A binder at this site on cysteine dioxygenase has to cover aromatic and aliphatic side chains while accommodating the charged groups that lie among them on the same strands and in the surrounding loops. All structures and binding effects described here are predicted by computation, and none is an experimental result.

The fungal target has the sequence: MPYLKSDLEHGTITGNQEHSSNNPFEKLVEDLSAALGPSSGLDSEDVDPHDIERLMEKYVSNEIEWGVYAMGDQSRSYTRNLVDEGNGKSNLLILVWSPGRESAVHDHANAHCVMKILKGSLKETLYSWPEKDDQTPSGQESPLQITKETIYNENQVTYMSDKLGLHRISNMDPNNYAISLHLYTPPNAATFGFSIFDERTGKSSHIKQCDFYSRRGEKV

The starting design is a 63-residue minibinder: KKYTKKQKRELVKMFIDEAEAKGKPSSFMTFAYENTHDADFLYEILENYLKDHKDPFYDKYLK

This is the structural model for those sequences.
Amino acid sequence: MPYLKSDLEHGTITGNQEHSSNNPFEKLVEDLSAALGPSSGLDSEDVDPHDIERLMEKYVSNEIEWGVYAMGDQSRSYTRNLVDEGNGKSNLLILVWSPGRESAVHDHANAHCVMKILKGSLKETLYSWPEKDDQTPSGQESPLQITKETIYNENQVTYMSDKLGLHRISNMDPNNYAISLHLYTPPNAATFGFSIFDERTGKSSHIKQCDFYSRRGEKV
Amino acid sequence: KKYTKKQKRELVKMFIDEAEAKGKPSSFMTFAYENTHDADFLYEILENYLKDHKDPFYDKYLK
Repeated sequence: MPYLKSDLEHGTITGNQEHSSNNPFEKLVEDLSAALGPSSGLDSEDVDPHDIERLMEKYVSNEIEWGVYAMGDQSRSYTRNLVDEGNGKSNLLILVWSPGRESAVHDHANAHCVMKILKGSLKETLYSWPEKDDQTPSGQESPLQITKETIYNENQVTYMSDKLGLHRISNMDPNNYAISLHLYTPPNAATFGFSIFDERTGKSSHIKQCDFYSRRGEKV
Repeated sequence: KKYTKKQKRELVKMFIDEAEAKGKPSSFMTFAYENTHDADFLYEILENYLKDHKDPFYDKYLK
């Protein structure tokens, strides 16, 4: 069944999980925030991405528990729905991927990214960083080099950072939404933006506006 | 040609829609369109993208 946008827009009715301590997803949100130390930088000894991965791996996705946060919009490639900010140390997002749609190739703004599939499947294409100061003439290609392709299924968790390269995420299902949970720490993409890359030339643009589609279950 | 901010954003959307319909790469410009509110900057991204790709399909989007 396709993702029902109208149900999420009425999620304040009976489907709203109001941050109850009985909700396993809300418990995960609390535990993720608690696992972050006093610092969230990539070089901080207070942040071990494996701890975040383990917490996400233990949670078994149940749409009733997180559905209030997951607002889709088929006119977009995907939506970024803010769930929690970890008292300023992180952004916890639910991304709702429209059928058959994909991200640009992008970096991670010098932050840890842990991704869990909540519904459907997503393909990750990993690329190496392009050569410095790409001087490719107009009309001449200098394609980014693919280093790995992986399909992640529901409940699978993976880690990404700029130390691993660039990536693109794709929803290969032409008929159904896919939904993923992302923790970014520190929340640099929201603060400073991030870069997208033309995969055929390696040239990049920096996108400074990383607006959320919704915040805590309410469209912005 | 000189375009208004509204026209610039419309031109980028037209490019994306046609690229998708013709099976041409569109994810770079789609992401820019979805995440950039400054129409002048968005149009500059399109112009640079078009100049980087020699394809007769793109010629109608150049001035």

Binder helix 2 lays F28 and F31 against the surface around target I196, while helix 3 brings Y49, D52 and H53 up to target D198, K203 and R200. Throughout, residues numbered up to 63 belong to the binder and higher numbers to the target. Each trial is made from, and compared with, the best design so far, called the current lead.

Trial 1, K54I, is predicted to strengthen binding and gives a new lead. In the loop after helix 3, K54 rests against target G139, whereas isoleucine makes no lasting contact. The contacts do not explain the gain, though removing the charge may help.

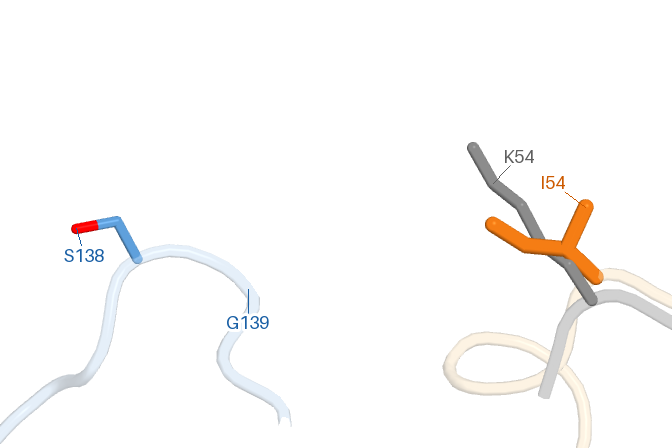
K54I near target S138 and G139, with the old side chain in gray, the new one in orange and target residues in blue. Here and below, any dashes link polar atoms that lie close in one sampled model; some don't hold up in repeat predictions, and the text doesn't count them.

Trial 2 combines A32M and N35H in helix 2, and predicted binding weakens greatly. A32 only grazes target I196, while methionine presses against I196, S205 and I207, and binder I45 loses its contact with S205. H35 settles on I207, which asparagine only brushes. Crowding at position 32 is plausible, but the two effects cannot be separated. Neither mutation is kept.

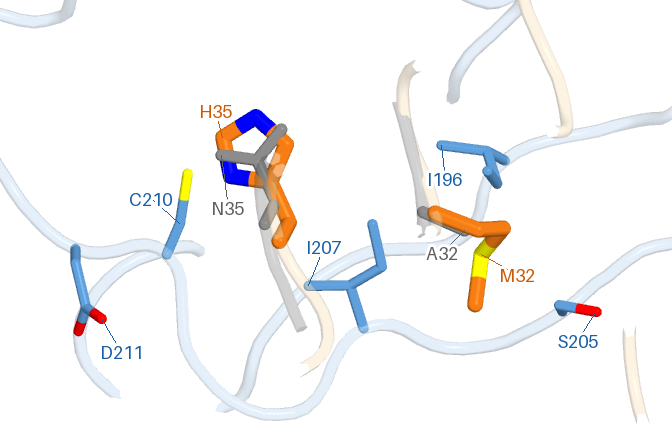
A32M and N35H with target I196, S205, I207, C210 and D211.

In trial 3, I45A is predicted to weaken binding substantially and is set aside. Shortening this helix 3 side chain all but removes its packing against target S205. Helix 2 contacts also rearrange, with S27 exchanging its hydrogen bond to R168 for one to E102. The bulk of isoleucine may therefore help seat both helices.

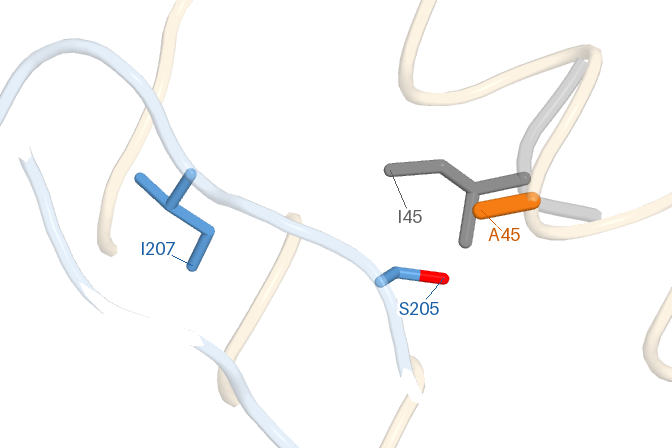
I45A beside target S205 and I207.

Trial 4 introduces F31E, which greatly strengthens predicted binding and is carried forward. On helix 2, phenylalanine lies against target Y78, A104, F194, I196 and I207. Glutamate still touches Y78, A104 and I196, and adds a salt bridge to R80 and hydrogen bonds to Y78 and the A104 backbone. This partly hydrophobic spot seems to reward a side chain whose methylenes pack while its tip accepts hydrogen bonds from groups that a phenyl ring merely covers.

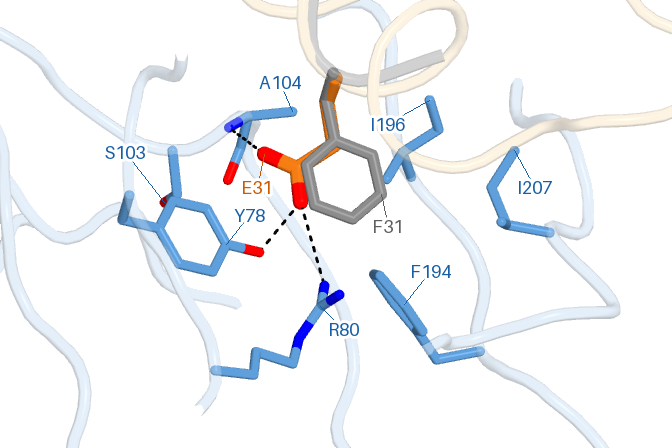
F31E among target Y78, R80, A104, F194, I196 and I207.

With A32D in trial 5, modelled binding weakens sharply, and the current lead stands. Alanine sits lightly against target I196 and I207. The variant cannot be placed reliably on the target, so its contacts are unknown, but burying a carboxylate beside two isoleucines would probably strip it of water without offering a polar partner.

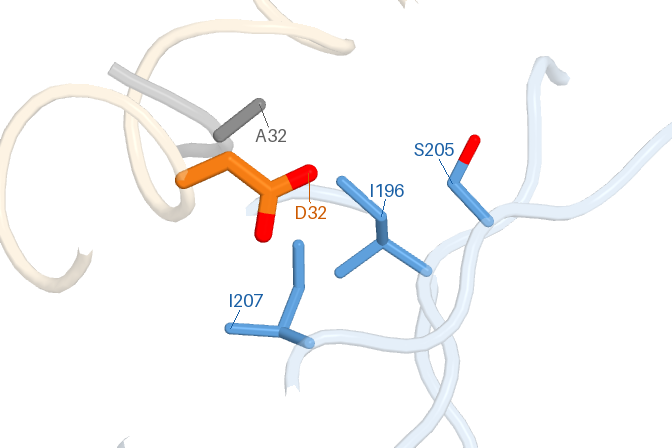
A32D laid onto the earlier design's pose, with target I196, S205 and I207.

Trial 6 tests S27P, which is predicted to weaken binding and is not retained. The helix 2 serine forms a hydrogen bond with target R168. Proline touches E102 and R168 but has no hydroxyl for that bond, which may contribute to the loss in this design. Elsewhere, binder F41 gains contact with H206, and I54 loses the contact with G139 that it has made since F31E.

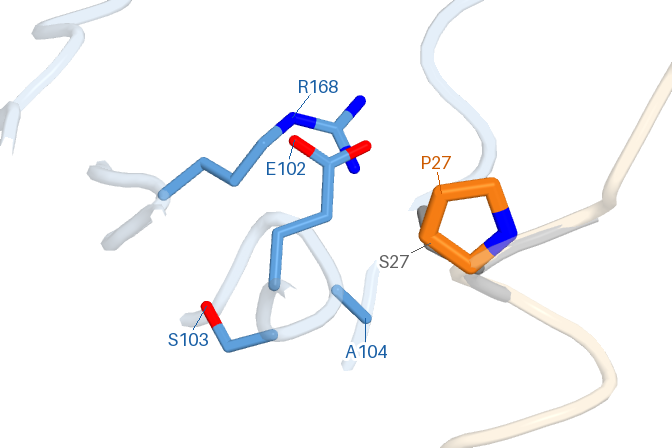
S27P with target E102, S103, A104 and R168.

The I54G mutation of trial 7 leaves predicted binding essentially unchanged, so the current lead keeps isoleucine. I54 lies against target S138 and G139, whereas glycine has no stable contact, and neighboring H53 gains packing against D198. Hydrophobic bulk at this loop position appears to add little.

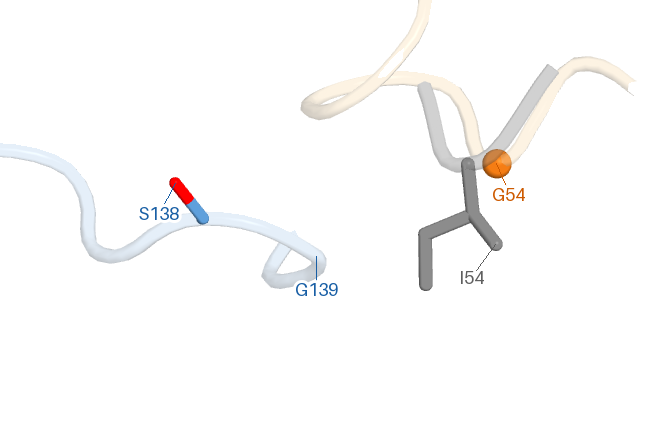
I54G near target S138 and G139.

Trial 8, Y49K, is expected to weaken binding severely and is discarded. The helix 3 tyrosine rests against target D198, and no dependable pose emerges for the lysine variant. Although lysine might seem a natural partner for aspartate, the result suggests that the broad ring supplies packing or support that a flexible cation cannot replace.

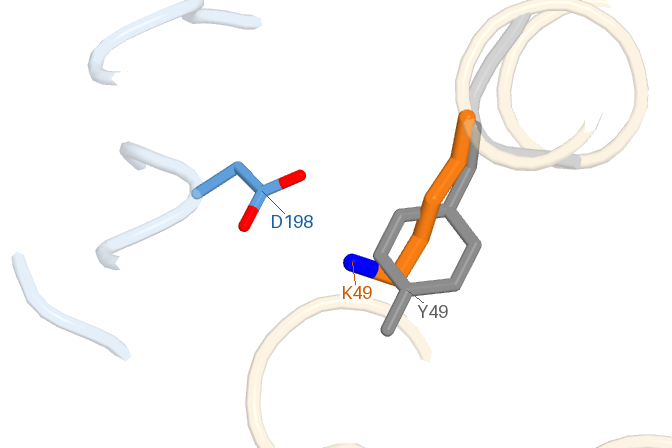
Y49K laid onto the earlier design's pose, with target D198.

Trial 9 pairs N35F with I54N, and together they are predicted to strengthen binding, so both enter the current lead. On helix 2, N35 gives up a hydrogen bond to target R80, and phenylalanine instead lies against Y78, R80 and C210. In the loop, N54 only skims G139, while H53 gains packing against D198. An aromatic ring suits the flat faces of tyrosine and arginine, but neither mutation is tested alone, so the gain belongs to the pair.

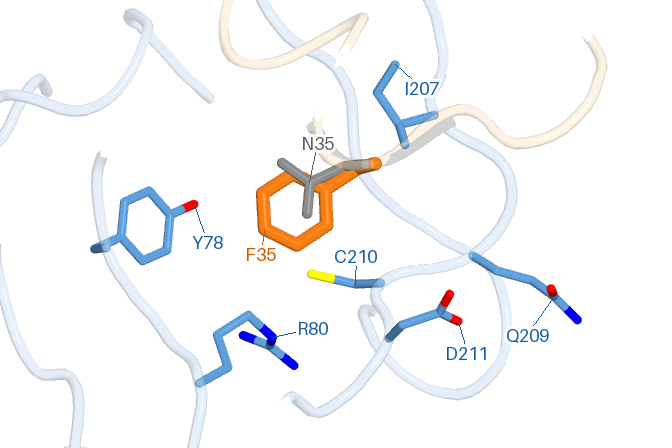
N35F with target Y78, R80, I207, Q209, C210 and D211.

In trial 10, A32V weakens computed binding, and alanine stays. Valine turns a light touch on target I196 and I207 into firmer contact with I196, but binder I45 no longer packs against S205. The same loss accompanies the variant containing A32M, suggesting that even modest bulk here disturbs the seating of helix 3.

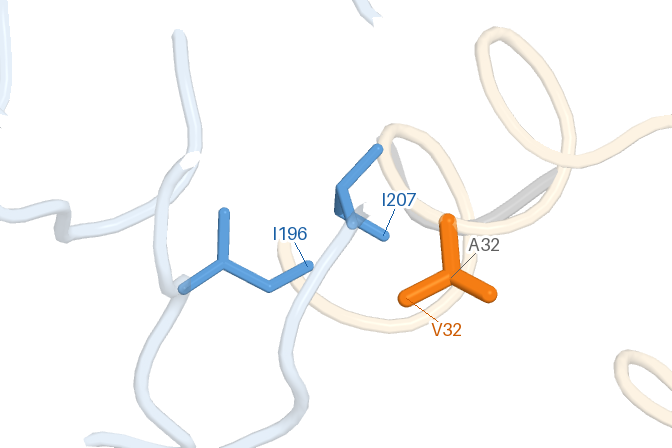
A32V beside target I196 and I207.

Trial 11 makes the mutation N54E, which is predicted to weaken binding and is dropped. Both side chains only graze target G139, but nearby binder D52 loses a hydrogen bond to S138. A second carboxylate near D52 may unsettle this segment. Taken with K54I, the result hints that position 54 is best left uncharged.

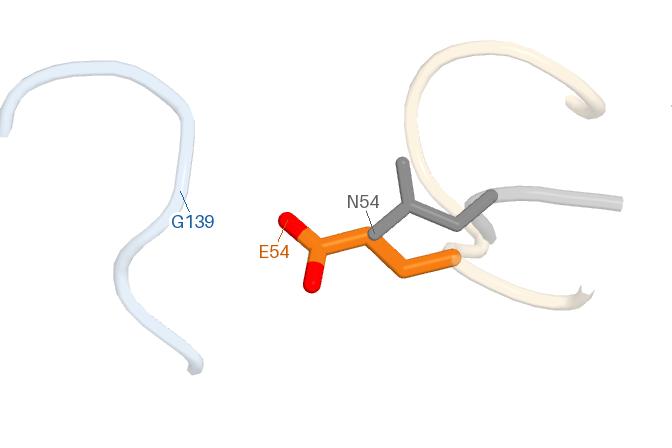
N54E near target G139.

F28W, in trial 12, weakens predicted binding by a wide margin and is not adopted. On helix 2, phenylalanine spans target I196, F197 and D198. Tryptophan keeps I196 and D198 but loses F197, while binder Y49 parts from D198 and H37 loses its hydrogen bond to D211. New contacts elsewhere, including a salt bridge from binder E20 to R101, do not compensate. The larger indole probably fits poorly in a space suited to a phenyl ring.

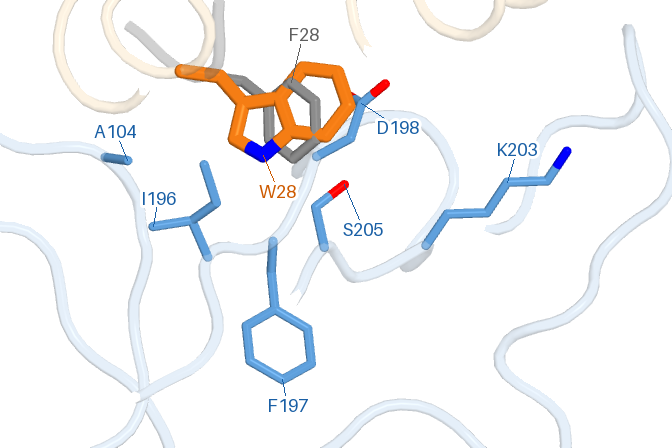
F28W with target A104, I196, F197, D198, K203 and S205.

Trial 13 combines F28D and F35H, which are predicted to weaken binding drastically, leaving the current lead in place. The mutations replace the rings that cover target I196, F197 and D198 on one side and Y78, R80 and C210 on the other, and the variant has no reliable placement. Lost hydrophobic packing and repulsion between D28 and target D198 are plausible causes, though each mutation's share is unknown.

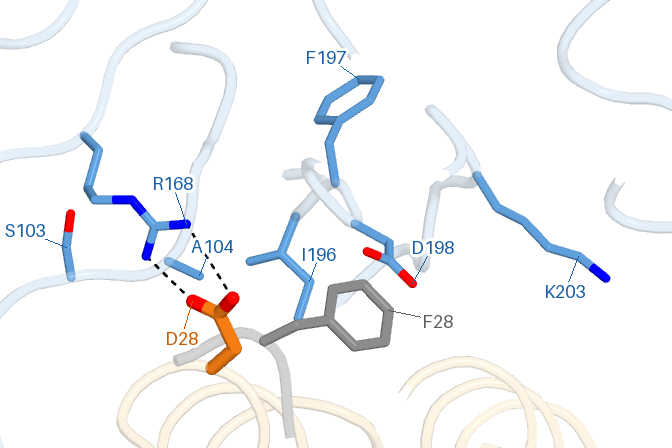
F28D with target residues including I196, F197 and D198.

Trial 14 applies S27P to the current lead, now carrying F35 and N54, and predicted binding is about the same, so serine is retained. Proline keeps contact with target E102 but loses the hydrogen bond to R168, and binder E34 loses a hydrogen bond to S77 and its salt bridge to R101. The contacts do not show why these losses are tolerated. Comparison with trial 6 suggests that the value of serine depends on the rest of the design.

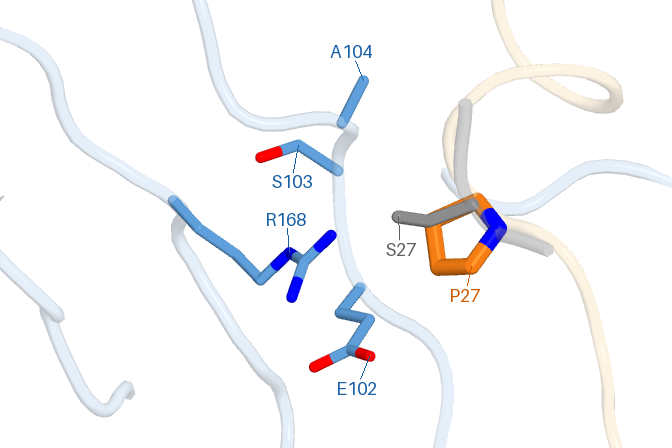
S27P beside target E102, S103, A104 and R168.

In trial 15, A32Y is predicted to weaken binding greatly and is rejected. Where alanine scarcely meets the target, tyrosine contacts I196, S205, H206 and I207 and forms hydrogen bonds to S205 and the H206 backbone. Once again, however, binder I45 loses S205. The added contacts apparently come at the expense of the close fit that a small residue allows.

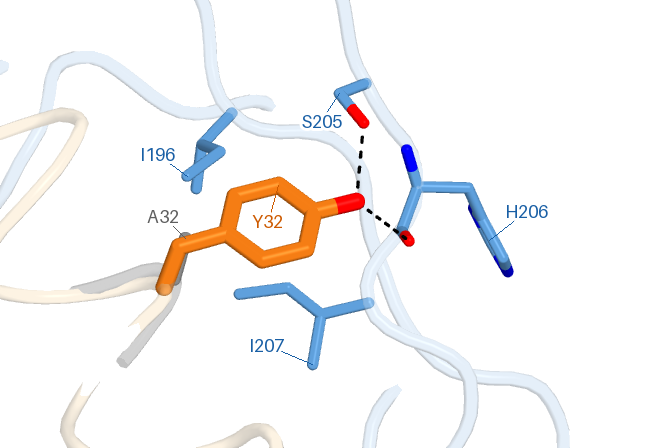
A32Y among target I196, S205, H206 and I207.

Trial 16 introduces H53D, and modelled binding weakens steeply, so histidine remains. From helix 3, H53 both packs against and hydrogen-bonds to target D198 and R200. Aspartate holds no steady contact, the binder shifts, and D52 loses its hydrogen bond to S138 and its packing against K203. Imidazole can both donate and accept hydrogen bonds, which probably suits this pair of opposite charges, whereas a carboxylate would be repelled by D198.

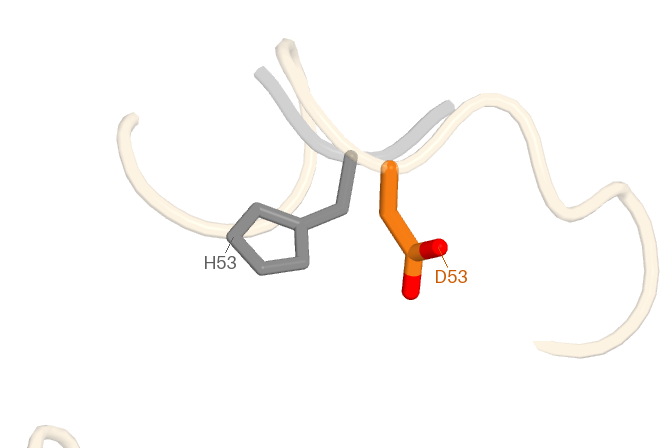
H53D with the old binder laid onto the new pose and no target residue close enough to be drawn.

The best design overall is that of trial 9, which differs from the start by F31E, N35F and K54N. It has a confidently modelled interface and is predicted to bind far more strongly than the starting design.

Its sequence is: KKYTKKQKRELVKMFIDEAEAKGKPSSFMTEAYEFTHDADFLYEILENYLKDHNDPFYDKYLK

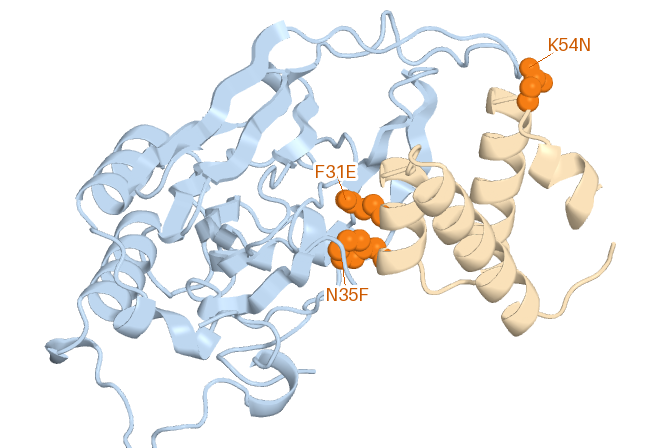
The whole final complex, with the target in pale blue, the binder in pale orange and side chains that differ from the start as orange spheres.

Against this target, the predictions favor a helix 2 that places a carboxylate between two phenyl rings. Binder F28 covers target I196, F197 and D198, and F35, supported only as part of a pair of mutations, covers Y78, R80 and C210. Between them, E31 gives the clearest gain and hydrogen-bonds to Y78 and the A104 backbone, although its salt bridge to R80 is absent from the final model. Binder S27, E34 and H37 add polar contacts with R168, with S77 and R101, and with D211, respectively.

On helix 3, the predictions favor aliphatic I45 against target S205, aromatic Y49 against D198, and H53 bridging D198 and R200, with the untested D52 pairing with K203. They favor keeping position 32 as small as alanine and position 54 neutral. The changes to avoid are bulk or negative charge at 32, a larger ring at 28, truncation at 45, lysine at 49 and aspartate at 53, even where they seem to offer an extra contact.